The target is a SnoaL-like domain-containing protein from bacteria.

Target sequence: MSTEQLMQRFAAALETDISILKELCSENCKLWHSNDNVWMEQRPALEAFMVAQQAGMIPKFDEVRTMATANGFLAQTSLTMPKIGKIHALQLMTVKDGRISSIEEYIGPEMDLAARLAEA

Starting nanobody, numbered sequentially along the chain: QVQLVESGGGLVQAGGSLRLSCAASERSDSINAMGWFRQAPGKEREFVAAINLEDGSPDYADSVKGRFTISRDNNKNTISLQMNSLKPEDTAVYYCAATKGDFFFLFFFAEAHWGQGTQVTVSS

The two are predicted to dock like this:
Amino acid sequence: MSTEQLMQRFAAALETDISILKELCSENCKLWHSNDNVWMEQRPALEAFMVAQQAGMIPKFDEVRTMATANGFLAQTSLTMPKIGKIHALQLMTVKDGRISSIEEYIGPEMDLAARLAEA
Amino acid sequence: QVQLVESGGGLVQAGGSLRLSCAASERSDSINAMGWFRQAPGKEREFVAAINLEDGSPDYADSVKGRFTISRDNNKNTISLQMNSLKPEDTAVYYCAATKGDFFFLFFFAEAHWGQGTQVTVSS
């Protein structure tokens, strides 16, 4: 699958049916999050997302944009989560043999940094 | 930690009914959604039904719509799957799944909690 096809199907998966990622990702795809600096297996996280999406718990994305890179593609995503607020995230996908082999997710909650620093 | 215990599986003839139950070890306030998946021999695990524990809204795979009904109890600690008009192709191990926390499990902090599974066998 070409990187352009992967990008298009990845954006569709986020909006409609995350189970599409089973076809786009390798079986041993790895997932990393900036908040805790931990790598994990992507498939269990995908399965958790499927439960939440099918239960109507995933808010609509405010923004989803994709961009090709030298080793795959990235997605810029934004959404508003209950009780947490607005989140801006970036997912960096590495592509190997026409499939996503890893996803690195950088998570940026909106916050007033000046106010946070004044409290410290 | 969430622990999930399924019950209610068994052997039934085609056209029959079974009711599966799944009990969660934690209070439902920390669990946002629960659902059922199934896996037949040699196939990948597939979605069957899910329920939003805040408002009780259900959703179903197309293959089971009109035949299966997911429901929750008063405490949101237990969900049930009523399976009617069973077909041989419904034969599988059925797994309960639960999600918890304020993050939804997209690429953020997600891990599903799974039960051990219960066998459903539908004979023709």

All structures and binding effects described here come from computation, not from experiment.

## Variant 1: G35M, F107R, A110F

Together, G35M, F107R and A110F are predicted to be deleterious. In the starting binder, CDR3 residue Phe107 sits against target Phe10, Leu21, Leu31, Ile103 and Glu105, while binder Gly35 has no steady contact and Ala110 only grazes target Ala48. The variant cannot be placed reliably on the target. A charged arginine in that mostly hydrophobic pocket is a plausible cause, although the added bulk at the other two positions could also matter.

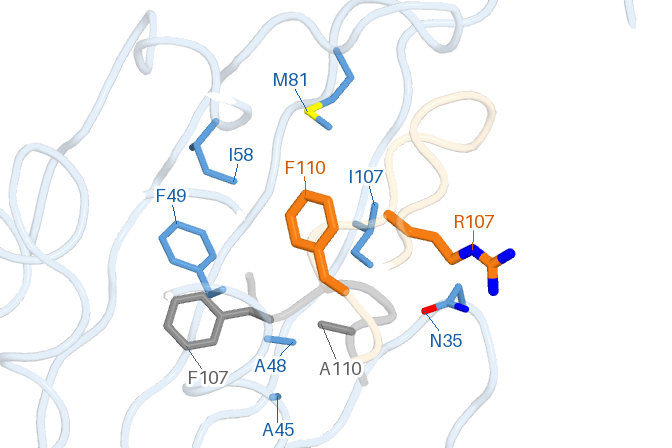
F107R and A110F are overlaid on the parent pose near target Ala48, Phe49 and Ile58, with old side chains in gray, new ones in orange and target residues in blue. In every panel, a dashed line is a polar contact in that particular model; some don't hold up in repeat predictions, and the text doesn't count them.

## Variant 2: F103V, F105G, F107G

The CDR3 substitutions F103V, F105G and F107G are predicted to be neutral, so the parent sequence stays. Binder Gly107 gives up the pocket contacts and only brushes target Ala45 and Phe49, and position 105 remains marginal. Binder Val103 meets target Phe49 and Ile58, where Phe103 only grazed Met81. This new contact may offset the loss, or an empty pocket may cost less than one holding a charge.

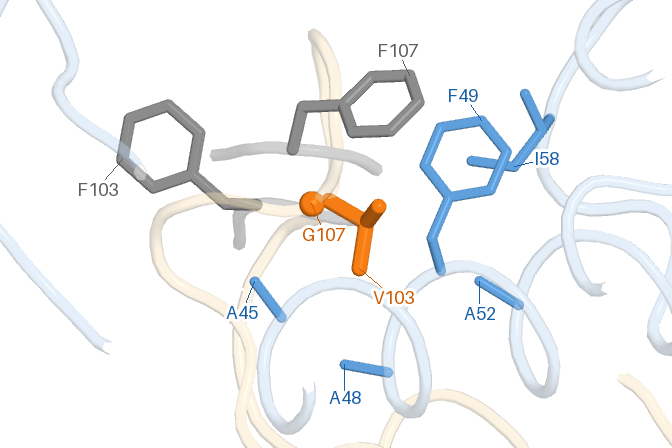
F107G and F103V appear near target Ala45, Phe49 and Ile58, with the parent overlaid on the new pose.

## Variant 3: A110P

On its own, A110P is predicted to be neutral and is not kept. This CDR3 position loses its faint contact with target Ala48, and binder Leu106 loses target Phe49. The loop seems to tolerate proline's restricted backbone without profiting from it.

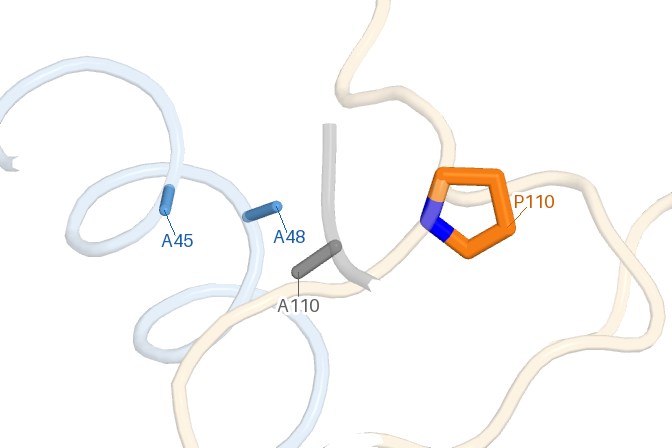
A110P is shown with target Ala45 and Ala48.

## Variant 4: D102N, F103Y, F108L

Combining D102N, F103Y and F108L in CDR3 is also predicted to be neutral, leaving the parent sequence unchanged. Binder Phe108 makes a backbone hydrogen bond to target His33 and rests on Ile107, whereas Leu108 only skims His33. In exchange, binder Tyr103 reaches target Ala52 and binder Phe105 gains target Ile87, so gains and losses may cancel. Position 102 has no steady contact either way.

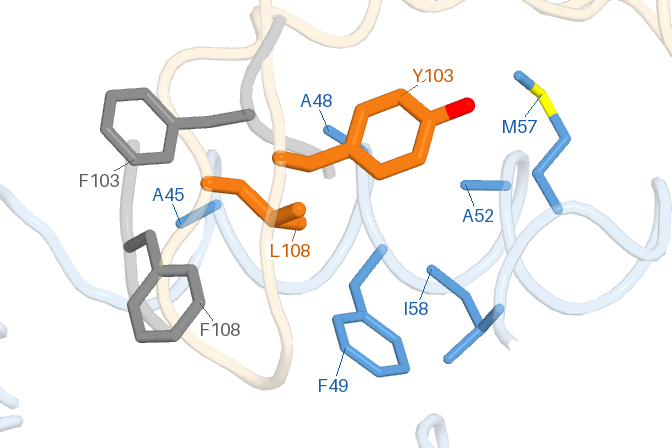
F108L and F103Y are drawn near target Phe49, Ala52 and Met57, with the parent superimposed on the new pose.

## Variant 5: G35D, A97I, F104Y

The variant carrying G35D, A97I and F104Y is predicted to be neutral and is set aside. Binder Asp35 in CDR1 and Ile97 in CDR3 both engage target Val51, but framework Phe37 loses that same residue. Binder position 104 trades target Met81 for Ile84, and binder Glu54 gains a salt bridge to target Lys83. Much of this looks like a redistribution of contacts.

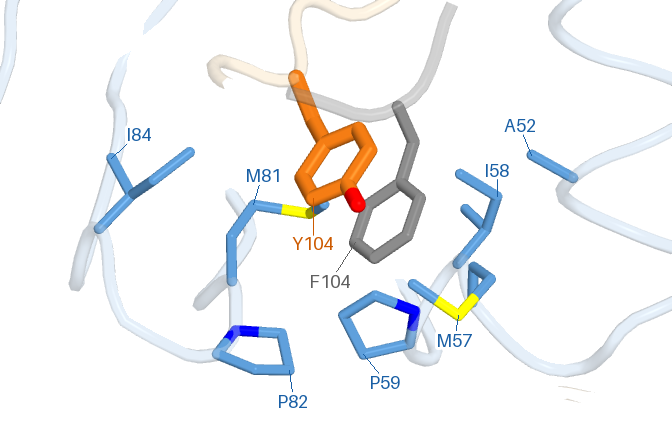
F104Y is shown among target Met57, Met81 and Ile84.

## Variant 6: F104I, F107Y, E111L

As a group, F104I, F107Y and E111L are predicted to be deleterious. No dependable binding mode emerges for this CDR3 variant. Tyrosine keeps the ring at binder position 107 but brings a hydroxyl toward target Phe10, Leu21 and Leu31, where burying it may be costly. Binder Phe104's contact with target Met81 is also at stake, as is Glu111's light touch on Ala48, so the blame cannot be assigned.

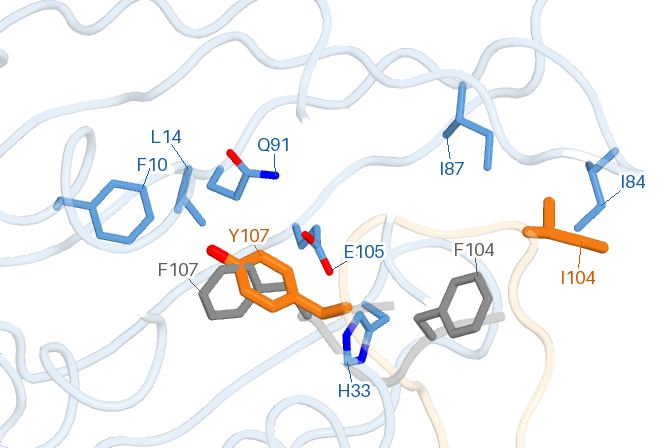
F107Y and F104I appear with target Phe10, Leu14, His33 and Ile84.

## Variant 7: N32L, F105I, F107Q

The set N32L, F105I and F107Q is predicted to be deleterious. In the parent, CDR1 residue Asn32 lies against target Met57 and binder Phe105 hardly reaches target Phe49. The variant's placement is too uncertain to read contacts from. Glutamine at binder position 107 fits the idea that the pocket disfavors polar side chains, though again other substitutions accompany it.

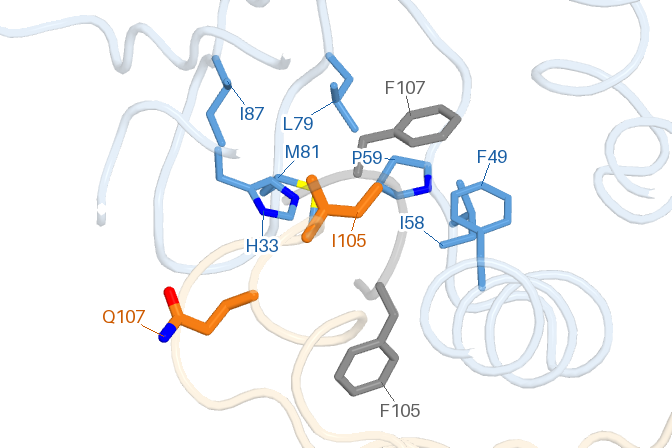
F107Q and F105I are overlaid on the parent pose beside target His33, Phe49 and Met81.

## Variant 8: N52M

The single substitution N52M is predicted to be deleterious. Binder Asn52 in CDR2 hydrogen-bonds to the backbone of target Ala55 and contacts both Ala55 and Met57. With methionine there is no convincing model of the complex. The longer, nonpolar side chain cannot replace the amide's hydrogen bond, which probably explains the loss.

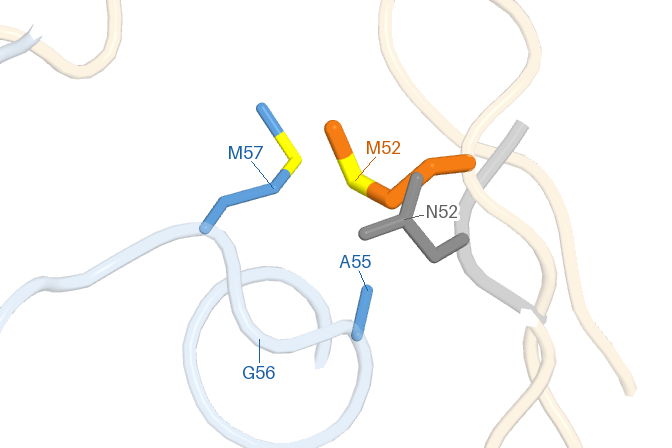
N52M is shown next to target Ala55, Gly56 and Met57.

## Variant 9: T99L, F103V, A112L

Introducing T99L, F103V and A112L into CDR3 is predicted to be beneficial, and this variant becomes the parent sequence. Binder Thr99 contacts target Ala48 and Val51, while Leu99 spans Ala48, Ala52 and Met57. Binder Leu112 extends alanine's contact with target Ala48 to Glu47 and Val51, and binder Val103 settles on target Ala52.

Elsewhere, framework Glu44 gains a salt bridge to target Arg43, while binder Ala50 and Asn52 lose target Gln54 and Met57, respectively. The small alanines on this target helix plausibly leave room for larger aliphatic side chains to bury more surface, but no substitution can be credited alone.

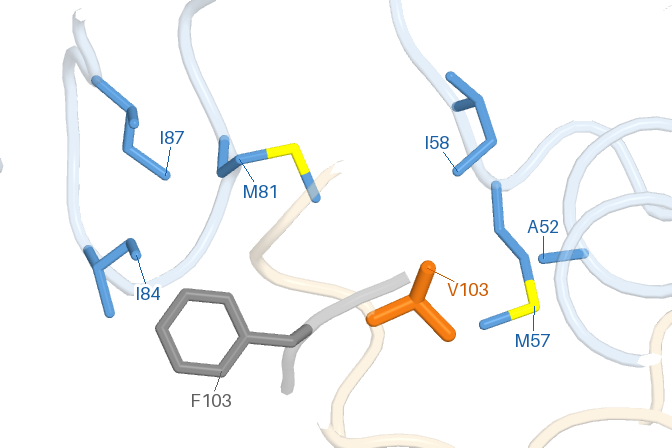
F103V is drawn with target Ala52, Met57, Ile58 and Met81.

## Variant 10: F105G, L106F, F107G

Against the new parent sequence, the combination of F105G, L106F and F107G is predicted to be neutral and is not adopted. In this parent, binder Phe105 contacts target Ile107, and binder Phe107 contacts target Leu31 and makes a backbone hydrogen bond to His33. The glycines keep only glancing contacts. Binder position 106 moves from target Phe61 and Gln91 to Leu14, Phe49, Gln91 and Glu105, and binder Leu99 gains target Val51. The new ring may partly stand in for those removed.

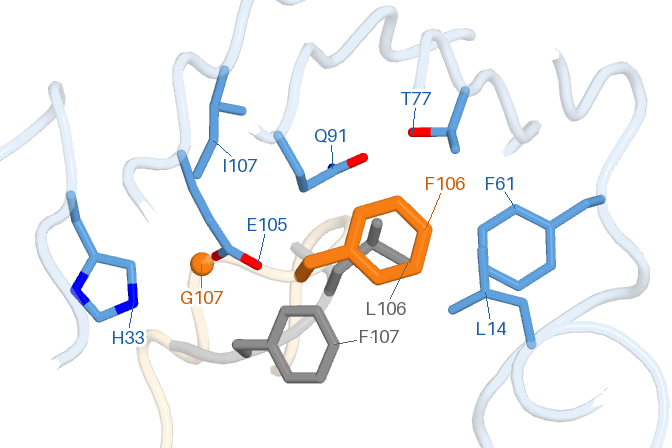
L106F and F107G appear among target Leu14, His33, Gln91 and Glu105.

## Variant 11: V103A, F108H, L112K

Taken together, V103A, F108H and L112K are predicted to be strongly deleterious. All three alter parent contacts: binder Val103 with target Ala52, Phe108 with target His33, and Leu112 with target Glu47, Ala48 and Val51. The variant has no trustworthy docked arrangement. Lysine could in principle pair with Glu47, but the combined loss of hydrophobic surface may outweigh that.

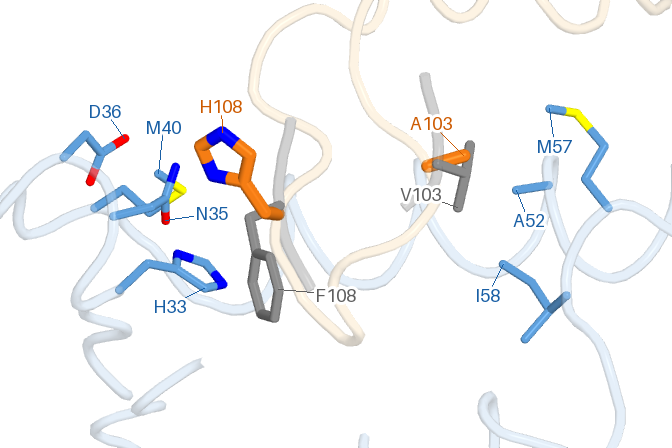
F108H and V103A are shown with target His33, Asn35 and Ala52.

## Variant 12: A33F, F109V, L112F

The variant with A33F, F109V and L112F is predicted to be strongly deleterious. In the parent, CDR1 residue Ala33 lies just within reach of target Val51, Ala55 and Met57, and binder Leu112 already fits against the target helix. Rings at these positions may crowd the interface, while shortening binder Phe109 risks its contact with target Asn35. The variant cannot be positioned reliably, so these remain guesses.

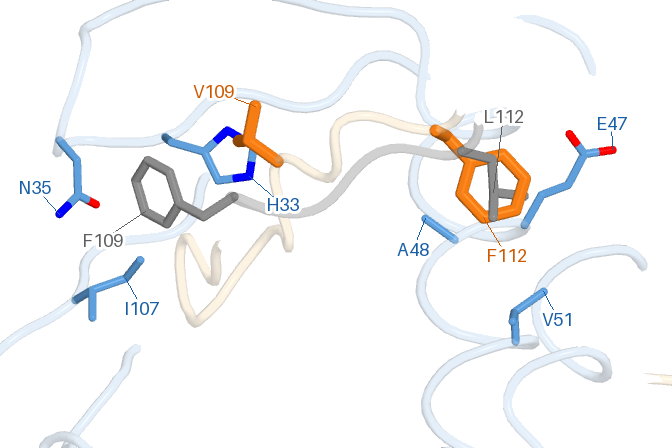
L112F and F109V are superimposed on the parent pose near target Asn35, Glu47, Ala48 and Val51.

## Variant 13: S57Y, L106F, A110P

The substitutions S57Y, L106F and A110P are predicted to be beneficial, and all three enter the parent sequence. Binder Ser57 in CDR2 has no steady contact, whereas Tyr57 lies over target Ala55 and Gly56, small residues that leave room for a flat ring. Binder Phe106 only brushes target Phe49, Gln91 and Glu105, replacing leucine's firmer contacts with Phe61 and Gln91. Binder Pro110 just reaches target Ala48. The tyrosine offers the most visible explanation, but it is not tested alone.

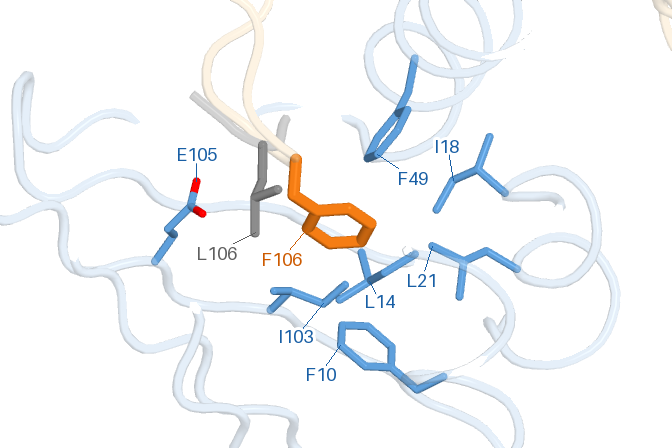
L106F is drawn with target Phe10, Leu14, Phe49 and Glu105.

## Variant 14: V103W, F106W, F107N

Adding V103W, F106W and F107N is predicted to be strongly deleterious. In the parent, binder Phe107 contacts target Leu31, Gln91 and Glu105, with backbone hydrogen bonds to His33 and Glu105. Asn107 merely grazes target Asn35 and Asp36, and the binder shifts.

Binder position 103 moves from target Ile84 to Met57, Ile58 and Met81. Binder Trp106 finds target Ile84, Ile87 and Pro109, plus a backbone hydrogen bond to Asn35. Meanwhile, binder Ala50, Phe104 and Phe109 lose target Val51, Met81 and Ala52, respectively. The tryptophans' new contacts apparently cannot make up for the disrupted fit.

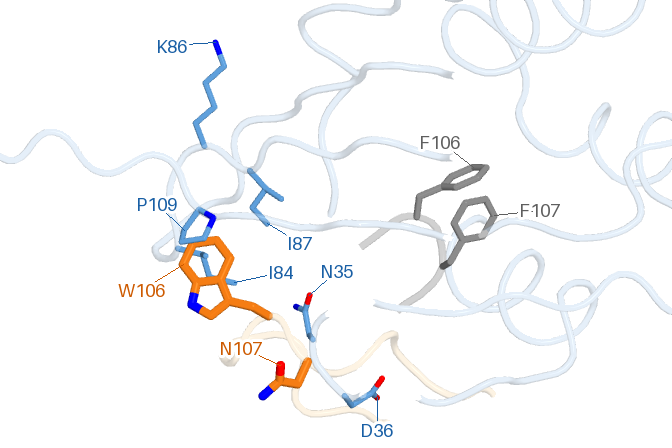
F106W and F107N appear near target Asn35, Asp36, Ile84 and Ile87, with the parent overlaid on the new pose.

## Variant 15: N52K, Y57F, F105G

In combination, N52K, Y57F and F105G are predicted to be strongly deleterious. The modelled complex is too uncertain to interpret. Losing binder Asn52's hydrogen bond to target Ala55 is the leading suspect, since N52M is unfavorable by itself. By comparison, Y57F retains a ring for target Ala55 and Gly56, and F105G, present in two neutral variants, removes only a faint contact with target Glu105. Either could still contribute.

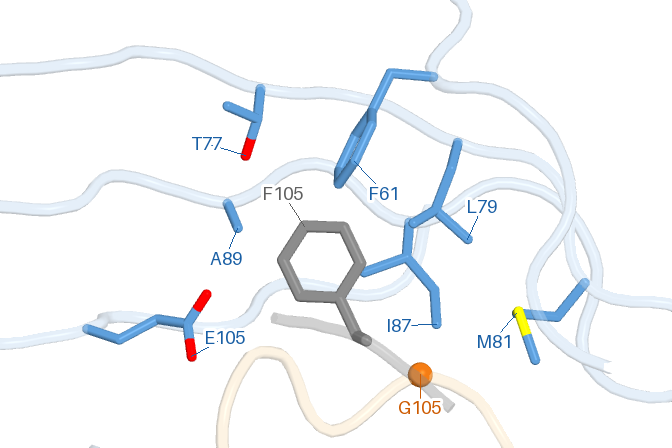
F105G is shown among target Phe61, Leu79, Ile87 and Glu105.

## Variant 16: P58S

By itself, P58S is predicted to be beneficial and is carried forward. This CDR2 position only skims target Gln54, whether as proline or serine. The gains are nearby: binder Ala50 regains contact with Gln54, and binder Asp59 forms a backbone-to-backbone hydrogen bond with it. Removing proline's constraint probably lets the neighboring backbone settle against the target.

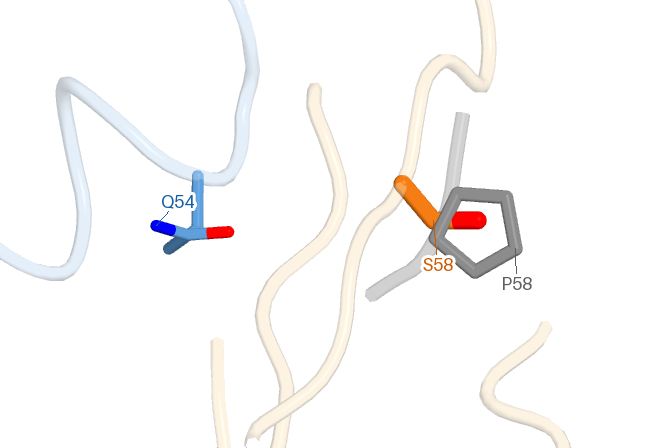
P58S is drawn beside target Gln54.

## The resulting design and what the target favors

Variant 16 is the best design overall and is predicted to bind far better than the starting nanobody. It carries S57Y, P58S, T99L, F103V, L106F, A110P and A112L.

Final sequence: QVQLVESGGGLVQAGGSLRLSCAASERSDSINAMGWFRQAPGKEREFVAAINLEDGYSDYADSVKGRFTISRDNNKNTISLQMNSLKPEDTAVYYCAALKGDVFFFFFFPELHWGQGTQVTVSS

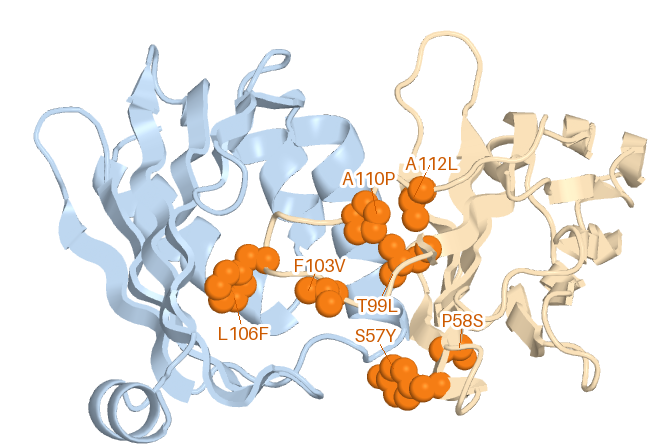
The whole final complex shows the target in pale blue and the binder in pale orange, with side chains that differ from the start as orange spheres.

The predictions favor a hydrophobic CDR3 in the target's pocket. In the final model, binder Phe107 sits among target Phe10, Leu14, Ile18, Leu21, Leu31 and Phe49, and binder Phe106 now rests on target Phe61, Thr77, Leu79 and Ala89. Binder Phe104, Phe105 and Phe109 cover further nonpolar surface, and the backbones of Phe107 and Phe108 hydrogen-bond to target His33. Not every ring is essential, since glycines at 105 and 107 are tolerated in variants that gain contacts nearby.

Along the target helix from Arg43 to Ala55, the models favor leucines at binder positions 99 and 112, introduced together with Val103. Framework Phe37, Phe47 and Trp114 add packing, and binder Glu44 and Arg45 form salt bridges with target Arg43 and Glu47. In CDR2, the preferred arrangement is Asn52 for its hydrogen bond, Tyr57 over target Ala55 and Gly56, and serine in place of proline at 58.

The predictions argue against replacing binder Asn52 with a long side chain, and against polar or charged side chains at 107, although those appear only alongside other substitutions. With the same caveat, they discourage lysine or phenylalanine at 112 and tryptophans at 103 and 106.